Side-chain swaps in a nanobody against a PqqD family protein

The target is a PqqD family protein from Thermoprotei.

Target sequence: MSGKVATTYERVKELKPSKAGSELGFDGQNYLVALSENDVYALAAGAYYVWSLCNGEKTVEQIVKEITTELSSVSESKEKIEEEELREPVALILEQLARVGLISYK

Starting nanobody, numbered sequentially along the chain: QVQLQESGGGLVQAGGSLRLSCAASGSDFRAYGYGWYRQAPGKQRELVAVIVGTDTDYADSVKGRFTISRDNAKNTVYLQMDSLRPEDTAVYYCNAFLPGDVMKMYWGQGTQVTVSS

Folding the sequences together gives this model.
């Protein structure tokens, strides 16, 4: 058995998450998404963006690359956003979403 | 597994005051953040006030008029509403959440506030 623990990203990078739920809109601070009438979640902007990209057709690796490209294109800072810095944060958001049923891996 | 029960709604004249209460049970009260949302007919539910620990924040439309607070000994969250306006008329919902990027929203059943001119 390996002595190394794989990151969340390494465990899921080739899986294709598919979003579930219906958008209820922006409440002034967070994006509200409902799985049912009584099962509502508030997503911070980053989590909402990740969720919105989960169409069942893109791997987690592809989603991270897309986010990296998008953030780099709209940044007013000269600071470059590196893909490696987004891998684990995005993967952890996806695991939070999966834990509550807002995405599933196919 | 948080259960929330609102009280204190009613009919009040413009310029008046109401204090809403939200009793929480079913989990560690101090670990949760709490908020008040409101929803008028045909509109989306909007955040009014939020408290996490001792930090509070308010929608611009209620700043200076509403105050959120919590009593950890009574497991209760309050919304003091002063200088009420007809535009504040809505069903007010207490909610609870564990702070994070993906937050399950636990809701009460709501309490009606009606502000007459």
């Amino acid at each position: 058995m390996s002595g190394k623990v794989a990151t969340t990203y390494e465990r899921v990078k080739e899986l294709k998450p598919s979003k579930a739920g219906s958008e209820l809109g922006f409440d002034g601070q967070n994006y509200l998404v409902a799985l049912s009438e009584n099962d509502v979640y508030a997503l911070a902007a980053g989590a909402y963006y990740v969720w919105s990209l989960c169409n069942g057709e893109k791997t987690v690796e592809q989603i991270v690359k897309e986010i990296t490209t998008e953030l780099s294109s709209v940044s007013e800072s000269k600071e470059k956003i590196e893909e490696e810095e987004l891998r684990e944060p995005v993967a952890l958001i996806l695991e939070q979403l999966a834990r509550v049923g807002l995405i599933s891996y196919k | 597994q948080v259960q929330l029960q609102e009280s204190g709604g009613g009919l009040v004249q413009a310029g008046g005051s109401l204090r809403l209460s939200c009793a929480a049970s079913g989990s560690d009260f101090r670990a949760y953040g709490y908020g008040w949302y409101r929803q008028a007919p045909g509109k989306q539910r909007e955040l009014v006030a939020v408290i996490v620990g001792t930090d509070t924040d308010y929608a611009d439309s209620v700043k200076g008029r509403f105050t959120i607070s919590r009593d950890n000994a009574k497991n209760t969250v309050y919304l003091q509403m002063d200088s009420l306006r007809p535009e504040d008329t809505a069903v007010y919902y207490c909610n609870a959440f564990l702070p994070g990027d993906v937050m399950k929203m636990y809701w009460g059943q709501g309490t009606q506030v009606t502000v007459s001119s």

All structures and effects on binding described here are computed predictions, not laboratory measurements.

The first variant swaps Asp101 to Met and Met105 to Leu in the nanobody's CDR3 loop. Asp101 makes a backbone-to-backbone hydrogen bond with target Ala44, while Met105 makes one with target Val40 and rests against Val40, Tyr41 and Ala42. The modelled interaction gets stronger, and this variant becomes the template, the design on which further swaps are made. Leu105 keeps the same contacts. Met101 keeps its bond and adds packing against target Ala44, Gly46 and Ala47. Covering these small residues with a nonpolar chain plausibly helps, though neither swap is tested alone.

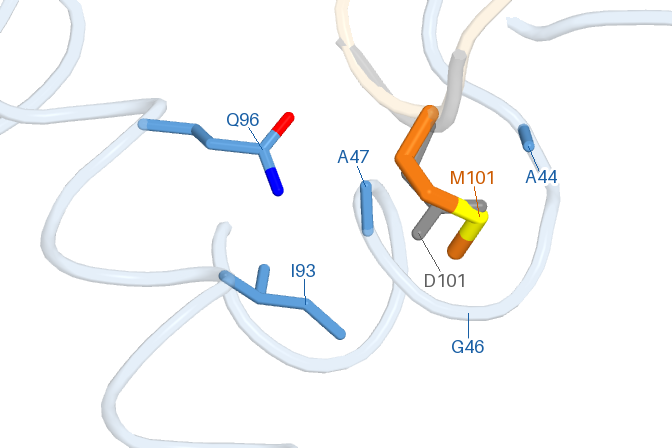
Asp101 to Met, with the old side chain gray, the new one orange, and target residues including Ala44, Gly46 and Ala47 blue. Dashes in these pictures mark polar contacts in a single prediction; some don't hold up in repeat predictions, and the text doesn't count them.

Next come Asp57 to Gly in CDR2, Val102 to Ala and Leu105 to Phe. Asp57 grazes target Gln29, Val102 sits against target Leu43, Gln96 and Leu97, and Leu105 lies along the target strand at Val40 to Ala42. The swaps are predicted to destabilize the complex greatly, so the template stays. The nanobody cannot be placed reliably, but alanine may underfill a hydrophobic site and phenylalanine may crowd the strand.

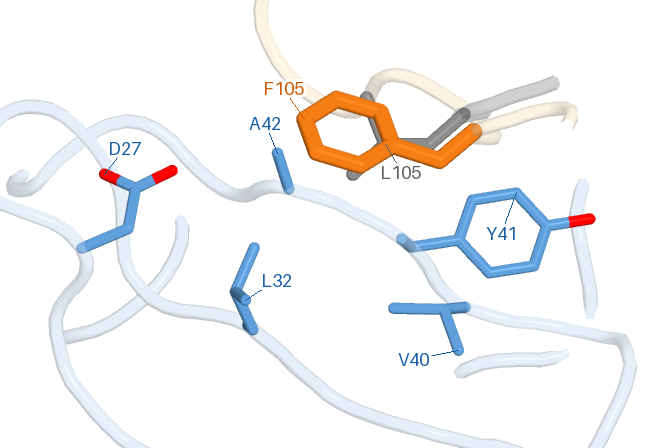
Leu105 to Phe beside target Val40, Tyr41 and Ala42.

Another variant pairs Met101 to Leu with Leu105 to Ala. Met101 covers target Ala44, Gly46 and Ala47, and Leu105 covers target Val40 to Ala42. The modelled interaction gets much weaker, and both swaps are dropped. No dependable binding geometry emerges. Alanine probably gives up strand packing, and branched leucine may fit less easily than flexible methionine.

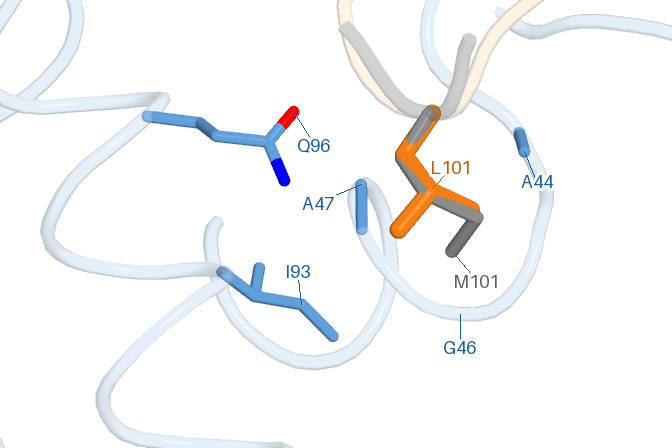
Met101 to Leu near target Ala44, Gly46 and Ala47.

Met101 to Pro, Val102 to Ile and Lys104 to Arg are tried together. Met101 lies over the target's Ala44 patch, Val102 meets target Leu43, Gln96 and Leu97, and Lys104 forms a salt bridge with target Asp39 while leaning on Tyr41. The complex is predicted to be less stable, leaving the template unchanged. Arg104 preserves both lysine contacts, and Ile102 trades target Leu43 for Ala47. Pro101 retains only the backbone bond, so lost methionine packing is a likely cost.

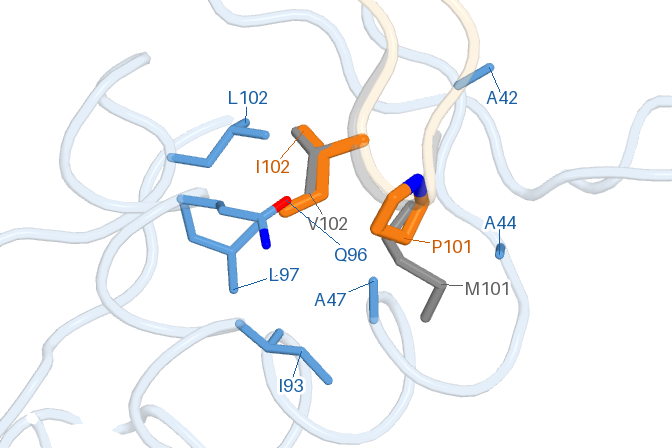
Val102 to Ile and Met101 to Pro with target Ala44, Ala47, Gln96 and Leu97.

The next variant combines Leu98 to Ile with Val102 to Ile, both in CDR3. Leu98 has no persistent target contact, whereas Val102 touches target Leu43, Gln96 and Leu97. This pair is predicted to stabilize the complex and is carried into the template. Ile102 keeps valine's partners and adds target Ala47, while Ile98 remains off the interface. Nearby, Met101 gains target Ile93 and Leu105 loses target Tyr41. The extra carbon at 102 may better fill the space between the target's strand and helices, although an indirect effect of Ile98 is possible.

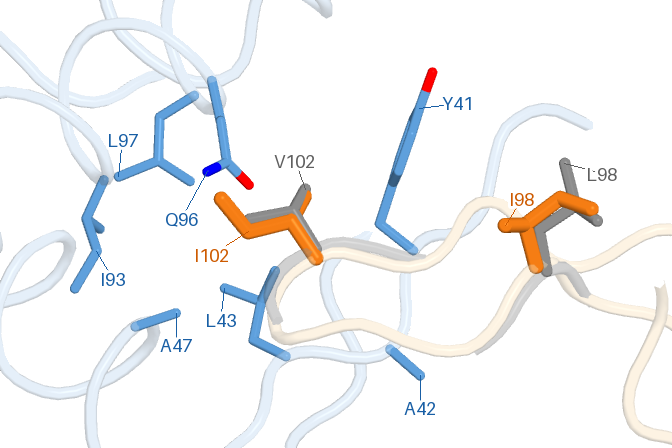
Val102 to Ile and Leu98 to Ile with target Leu43, Ala47, Gln96 and Leu97.

Val50 to Tyr and Asp57 to Glu in CDR2 accompany Leu105 to Trp. Val50 and Asp57 only brush target Gln29, and Leu105 bonds to the backbone of target Val40 and contacts Ala42. A much weaker modelled interaction follows, and the template is kept. The bound arrangement is too uncertain to read, though the large new rings may be hard to accommodate.

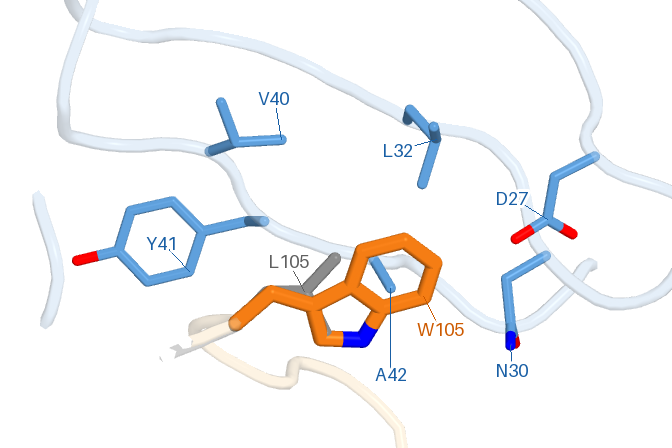
Leu105 to Trp near target Leu32, Val40 and Ala42.

Ile102 to Gly and Lys104 to Pro come next. Ile102 nestles among target Leu43, Ala47, Gln96 and Leu97, and Lys104 engages target Asp39 and Tyr41. The prediction is a sharply destabilized complex, so neither swap is retained. There is no trustworthy structure, but glycine has no side chain to pack, and proline removes the positive charge and may distort the loop's pairing with the target strand.

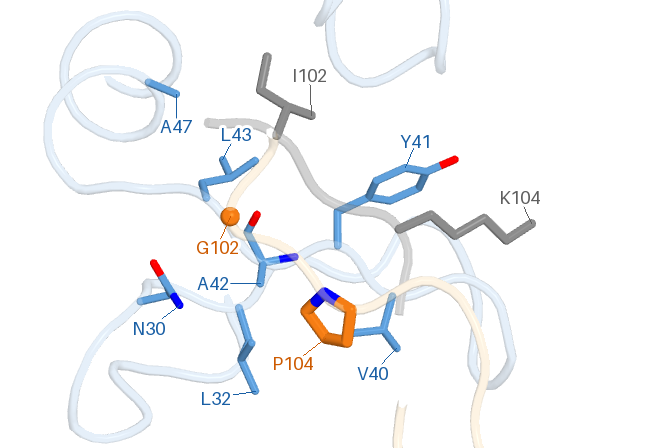
Ile102 to Gly and Lys104 to Pro, overlaid on the template's pose, with target Tyr41, Leu43 and Ala47.

A further variant carries Val50 to Ile, Lys104 to Gln and Leu105 to Thr. Val50 skims target Gln29, Lys104 pairs with target Asp39, and Leu105 meets target Val40 and Ala42. The modelled interaction weakens greatly, and the template stands. The new contacts cannot be assigned with confidence. Neutral glutamine cannot form a salt bridge, and threonine offers less nonpolar surface than leucine, so either could contribute.

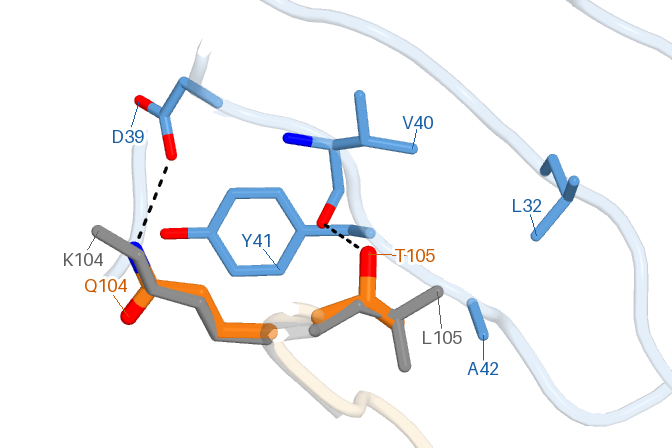
Leu105 to Thr and Lys104 to Gln beside target Asp39, Val40, Tyr41 and Ala42.

Val52 to Glu and Thr54 to Glu in CDR2 are joined by Met103 to Arg. The first two positions have no lasting contact with the target, while Met103 packs against target Ala42 and shares a backbone hydrogen bond with it. The modelled interaction gets stronger, making this the new template. Arg103 keeps the bond but loses the packing, and neither glutamate settles against the target. The contacts do not explain the gain.

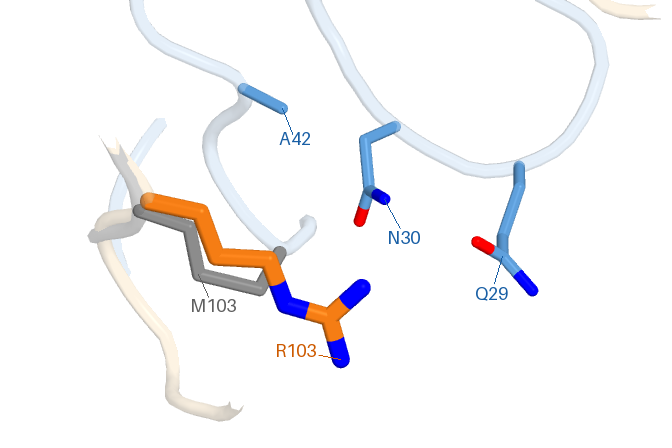
Met103 to Arg near target Gln29, Asn30 and Ala42.

The following variant has Asp57 to Trp, Met101 to Ser and Leu105 to Val. Asp57 just reaches target Gln29, Met101 covers target Ala44, Gly46, Ala47 and Ile93, and Leu105 rests on target Val40 and Ala42. The set is predicted to destabilize the complex severely and is discarded. Trp57 packs against target Gln29 and Val105 adds target Tyr41, but Ser101 keeps only its backbone bond. The nanobody's framework Gln44 also loses a hydrogen bond to the backbone of target Leu24. Uncovering the methionine's patch may outweigh the added contacts.

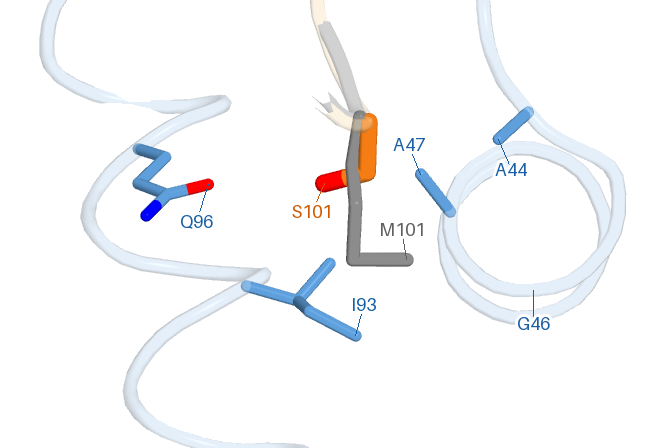
Met101 to Ser with target Ala44, Gly46, Ala47 and Ile93.

Ile102 to Leu is then paired with Arg103 to Tyr. Ile102 occupies the site around target Leu43 and Leu97, and Arg103 bonds to the backbone of target Ala42. Predicted stability falls steeply, and the template is unchanged. No reliable placement is found. Leucine's different branching may suit the site poorly, but the bulky tyrosine could equally be responsible.

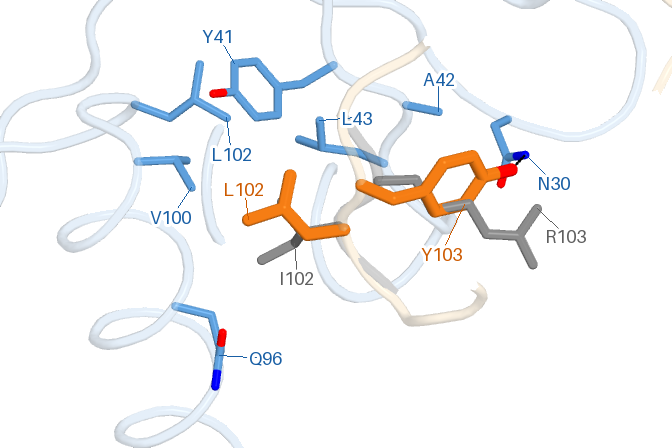
Ile102 to Leu and Arg103 to Tyr near target Ala42, Leu43 and Gln96.

Asp57 to Tyr, Met101 to Ala and Leu105 to Ile form the next variant. Asp57 lightly contacts target Gln29, Met101 spans the target's Ala44 patch and Ile93, and Leu105 lies on target Val40 and Ala42. The modelled interaction is far weaker, so these swaps are set aside. Tyr57 packs against target Gln29 and hydrogen bonds to the backbone of Gly28, and Ile105 adds target Tyr41. Ala101 holds its backbone bond but loses all its packing, again suggesting that contacts elsewhere do not replace the methionine's.

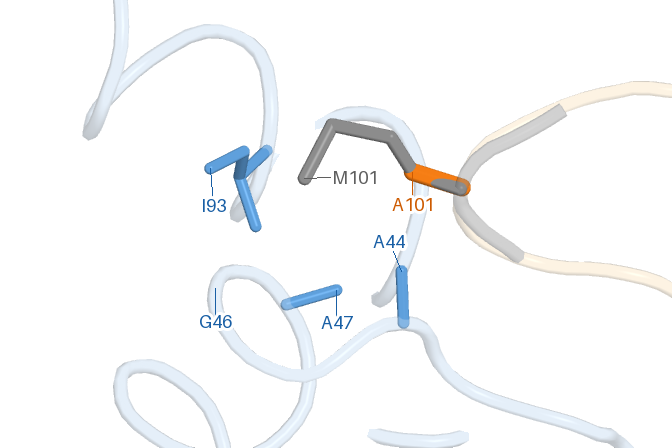
Met101 to Ala beside target Ala44, Gly46, Ala47 and Ile93.

Another set is Asp57 to Phe, Arg103 to Pro and Leu105 to Thr. Asp57 grazes target Gln29, while Arg103 and Leu105 make backbone bonds with target Ala42 and Val40, respectively. The complex is predicted to be much less stable, and the template remains. The geometry is uncertain, but proline lacks a backbone amide hydrogen and could disrupt pairing with the strand, while threonine may weaken packing.

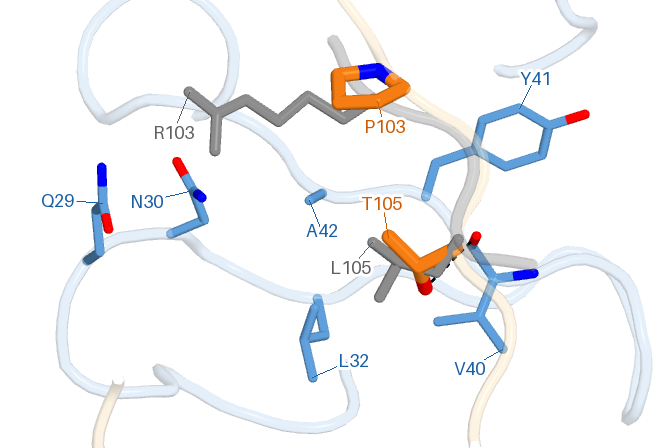
Arg103 to Pro and Leu105 to Thr with target Val40, Tyr41 and Ala42.

Within CDR3, Pro99 to Lys is combined with Met101 to Pro and Lys104 to Arg. Pro99 has no regular target partner, Met101 covers the target's Ala44 patch and Ile93, and Lys104 meets target Asp39 and Tyr41. The modelled interaction gets weaker, and the variant is not kept. Lys99 finds no partner either, Arg104 preserves the salt bridge and packing, and Pro101 has only its backbone bond. The lost packing at 101 is again the most visible explanation.

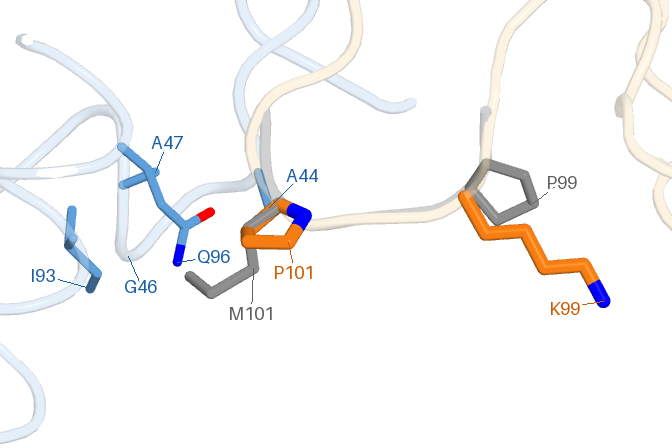
Met101 to Pro and Pro99 to Lys with target Ala44, Ala47 and Ile93.

Val50 to Asp is tried with Lys104 to Leu. Val50 brushes target Gln29, and Lys104 sets its positive charge against target Asp39 beside Tyr41. These swaps are predicted to destabilize the complex greatly, so the template holds. Asp50 still only skims target Gln29, which gains a hydrogen bond from nanobody Asp57. Leu104 touches target Asp39 and Tyr41 but makes no salt bridge. That loss is a likely cause, though the new charge at 50 may also cost something.

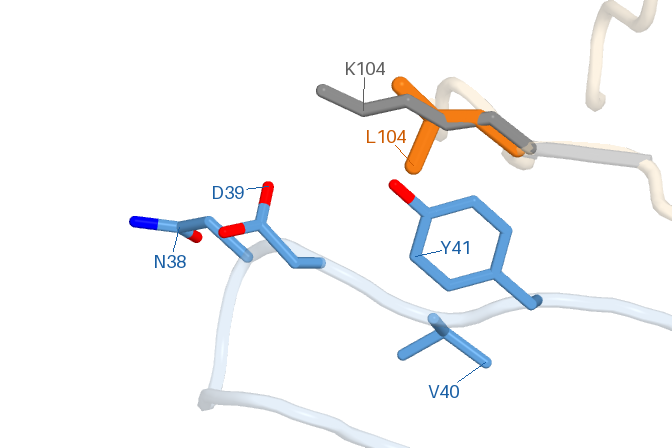
Lys104 to Leu beside target Asp39 and Tyr41.

Asp57 to Glu, Lys104 to Asn and Leu105 to Ile are made together. Asp57 sits at the edge of target Gln29, Lys104 engages target Asp39 and Tyr41, and Leu105 contacts target Val40 and Ala42. The modelled interaction becomes much weaker, and the swaps are dropped. No convincing bound structure results, but short, neutral asparagine would be expected to forfeit the salt bridge.

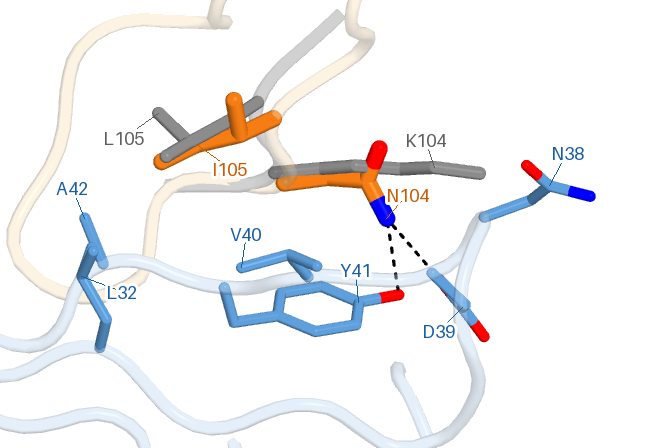
Leu105 to Ile and Lys104 to Asn near target Asp39, Val40, Tyr41 and Ala42.

The best design overall is the resulting template: QVQLQESGGGLVQAGGSLRLSCAASGSDFRAYGYGWYRQAPGKQRELVAVIEGEDTDYADSVKGRFTISRDNAKNTVYLQMDSLRPEDTAVYYCNAFIPGMIRKLYWGQGTQVTVSS

It carries Val52 to Glu, Thr54 to Glu, Leu98 to Ile, Asp101 to Met, Val102 to Ile, Met103 to Arg and Met105 to Leu. Its modelled interaction is far stronger than that of the starting nanobody, and its interface is predicted with moderate confidence.

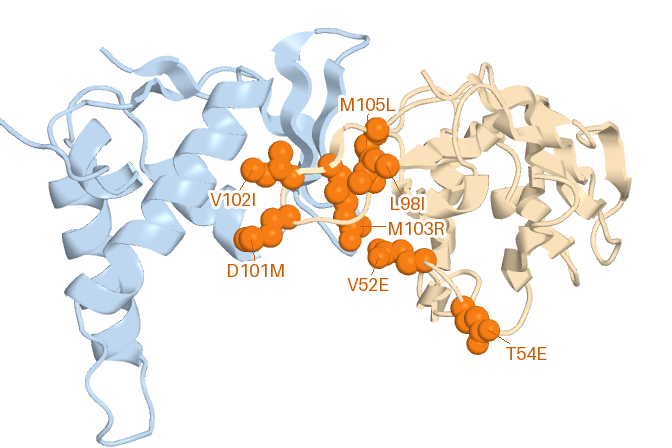
The whole final complex, with the target pale blue, the nanobody pale orange and side chains that differ from the start as orange spheres.

The predictions favor a binder whose CDR3 runs along the target strand, with positions 101, 103 and 105 making backbone bonds to target Ala44, Ala42 and Val40. The framework supports this pairing, with Tyr37 on target Asp27, Leu47 on target Asp27 and Gln29, and Gln44 bonded to target Leu24.

Among binder side chains, they favor long, flexible, nonpolar methionine at 101, reaching target Ala47 and Ile93, and isoleucine at 102, between target Leu43 and Leu97. Position 104 appears to need a positive charge for target Asp39, with lysine the best supported. Leucine suits 105, and 103 accepts arginine or methionine.

The predictions argue against small residues or proline at 101, shrinking 102, proline at 103, neutral residues at 104, and aromatic, small or beta-branched residues at 105. Added aromatic contacts at 57 do not rescue variants that lose packing at 101. Because every variant combines swaps, each of these preferences is an inference from the overall pattern.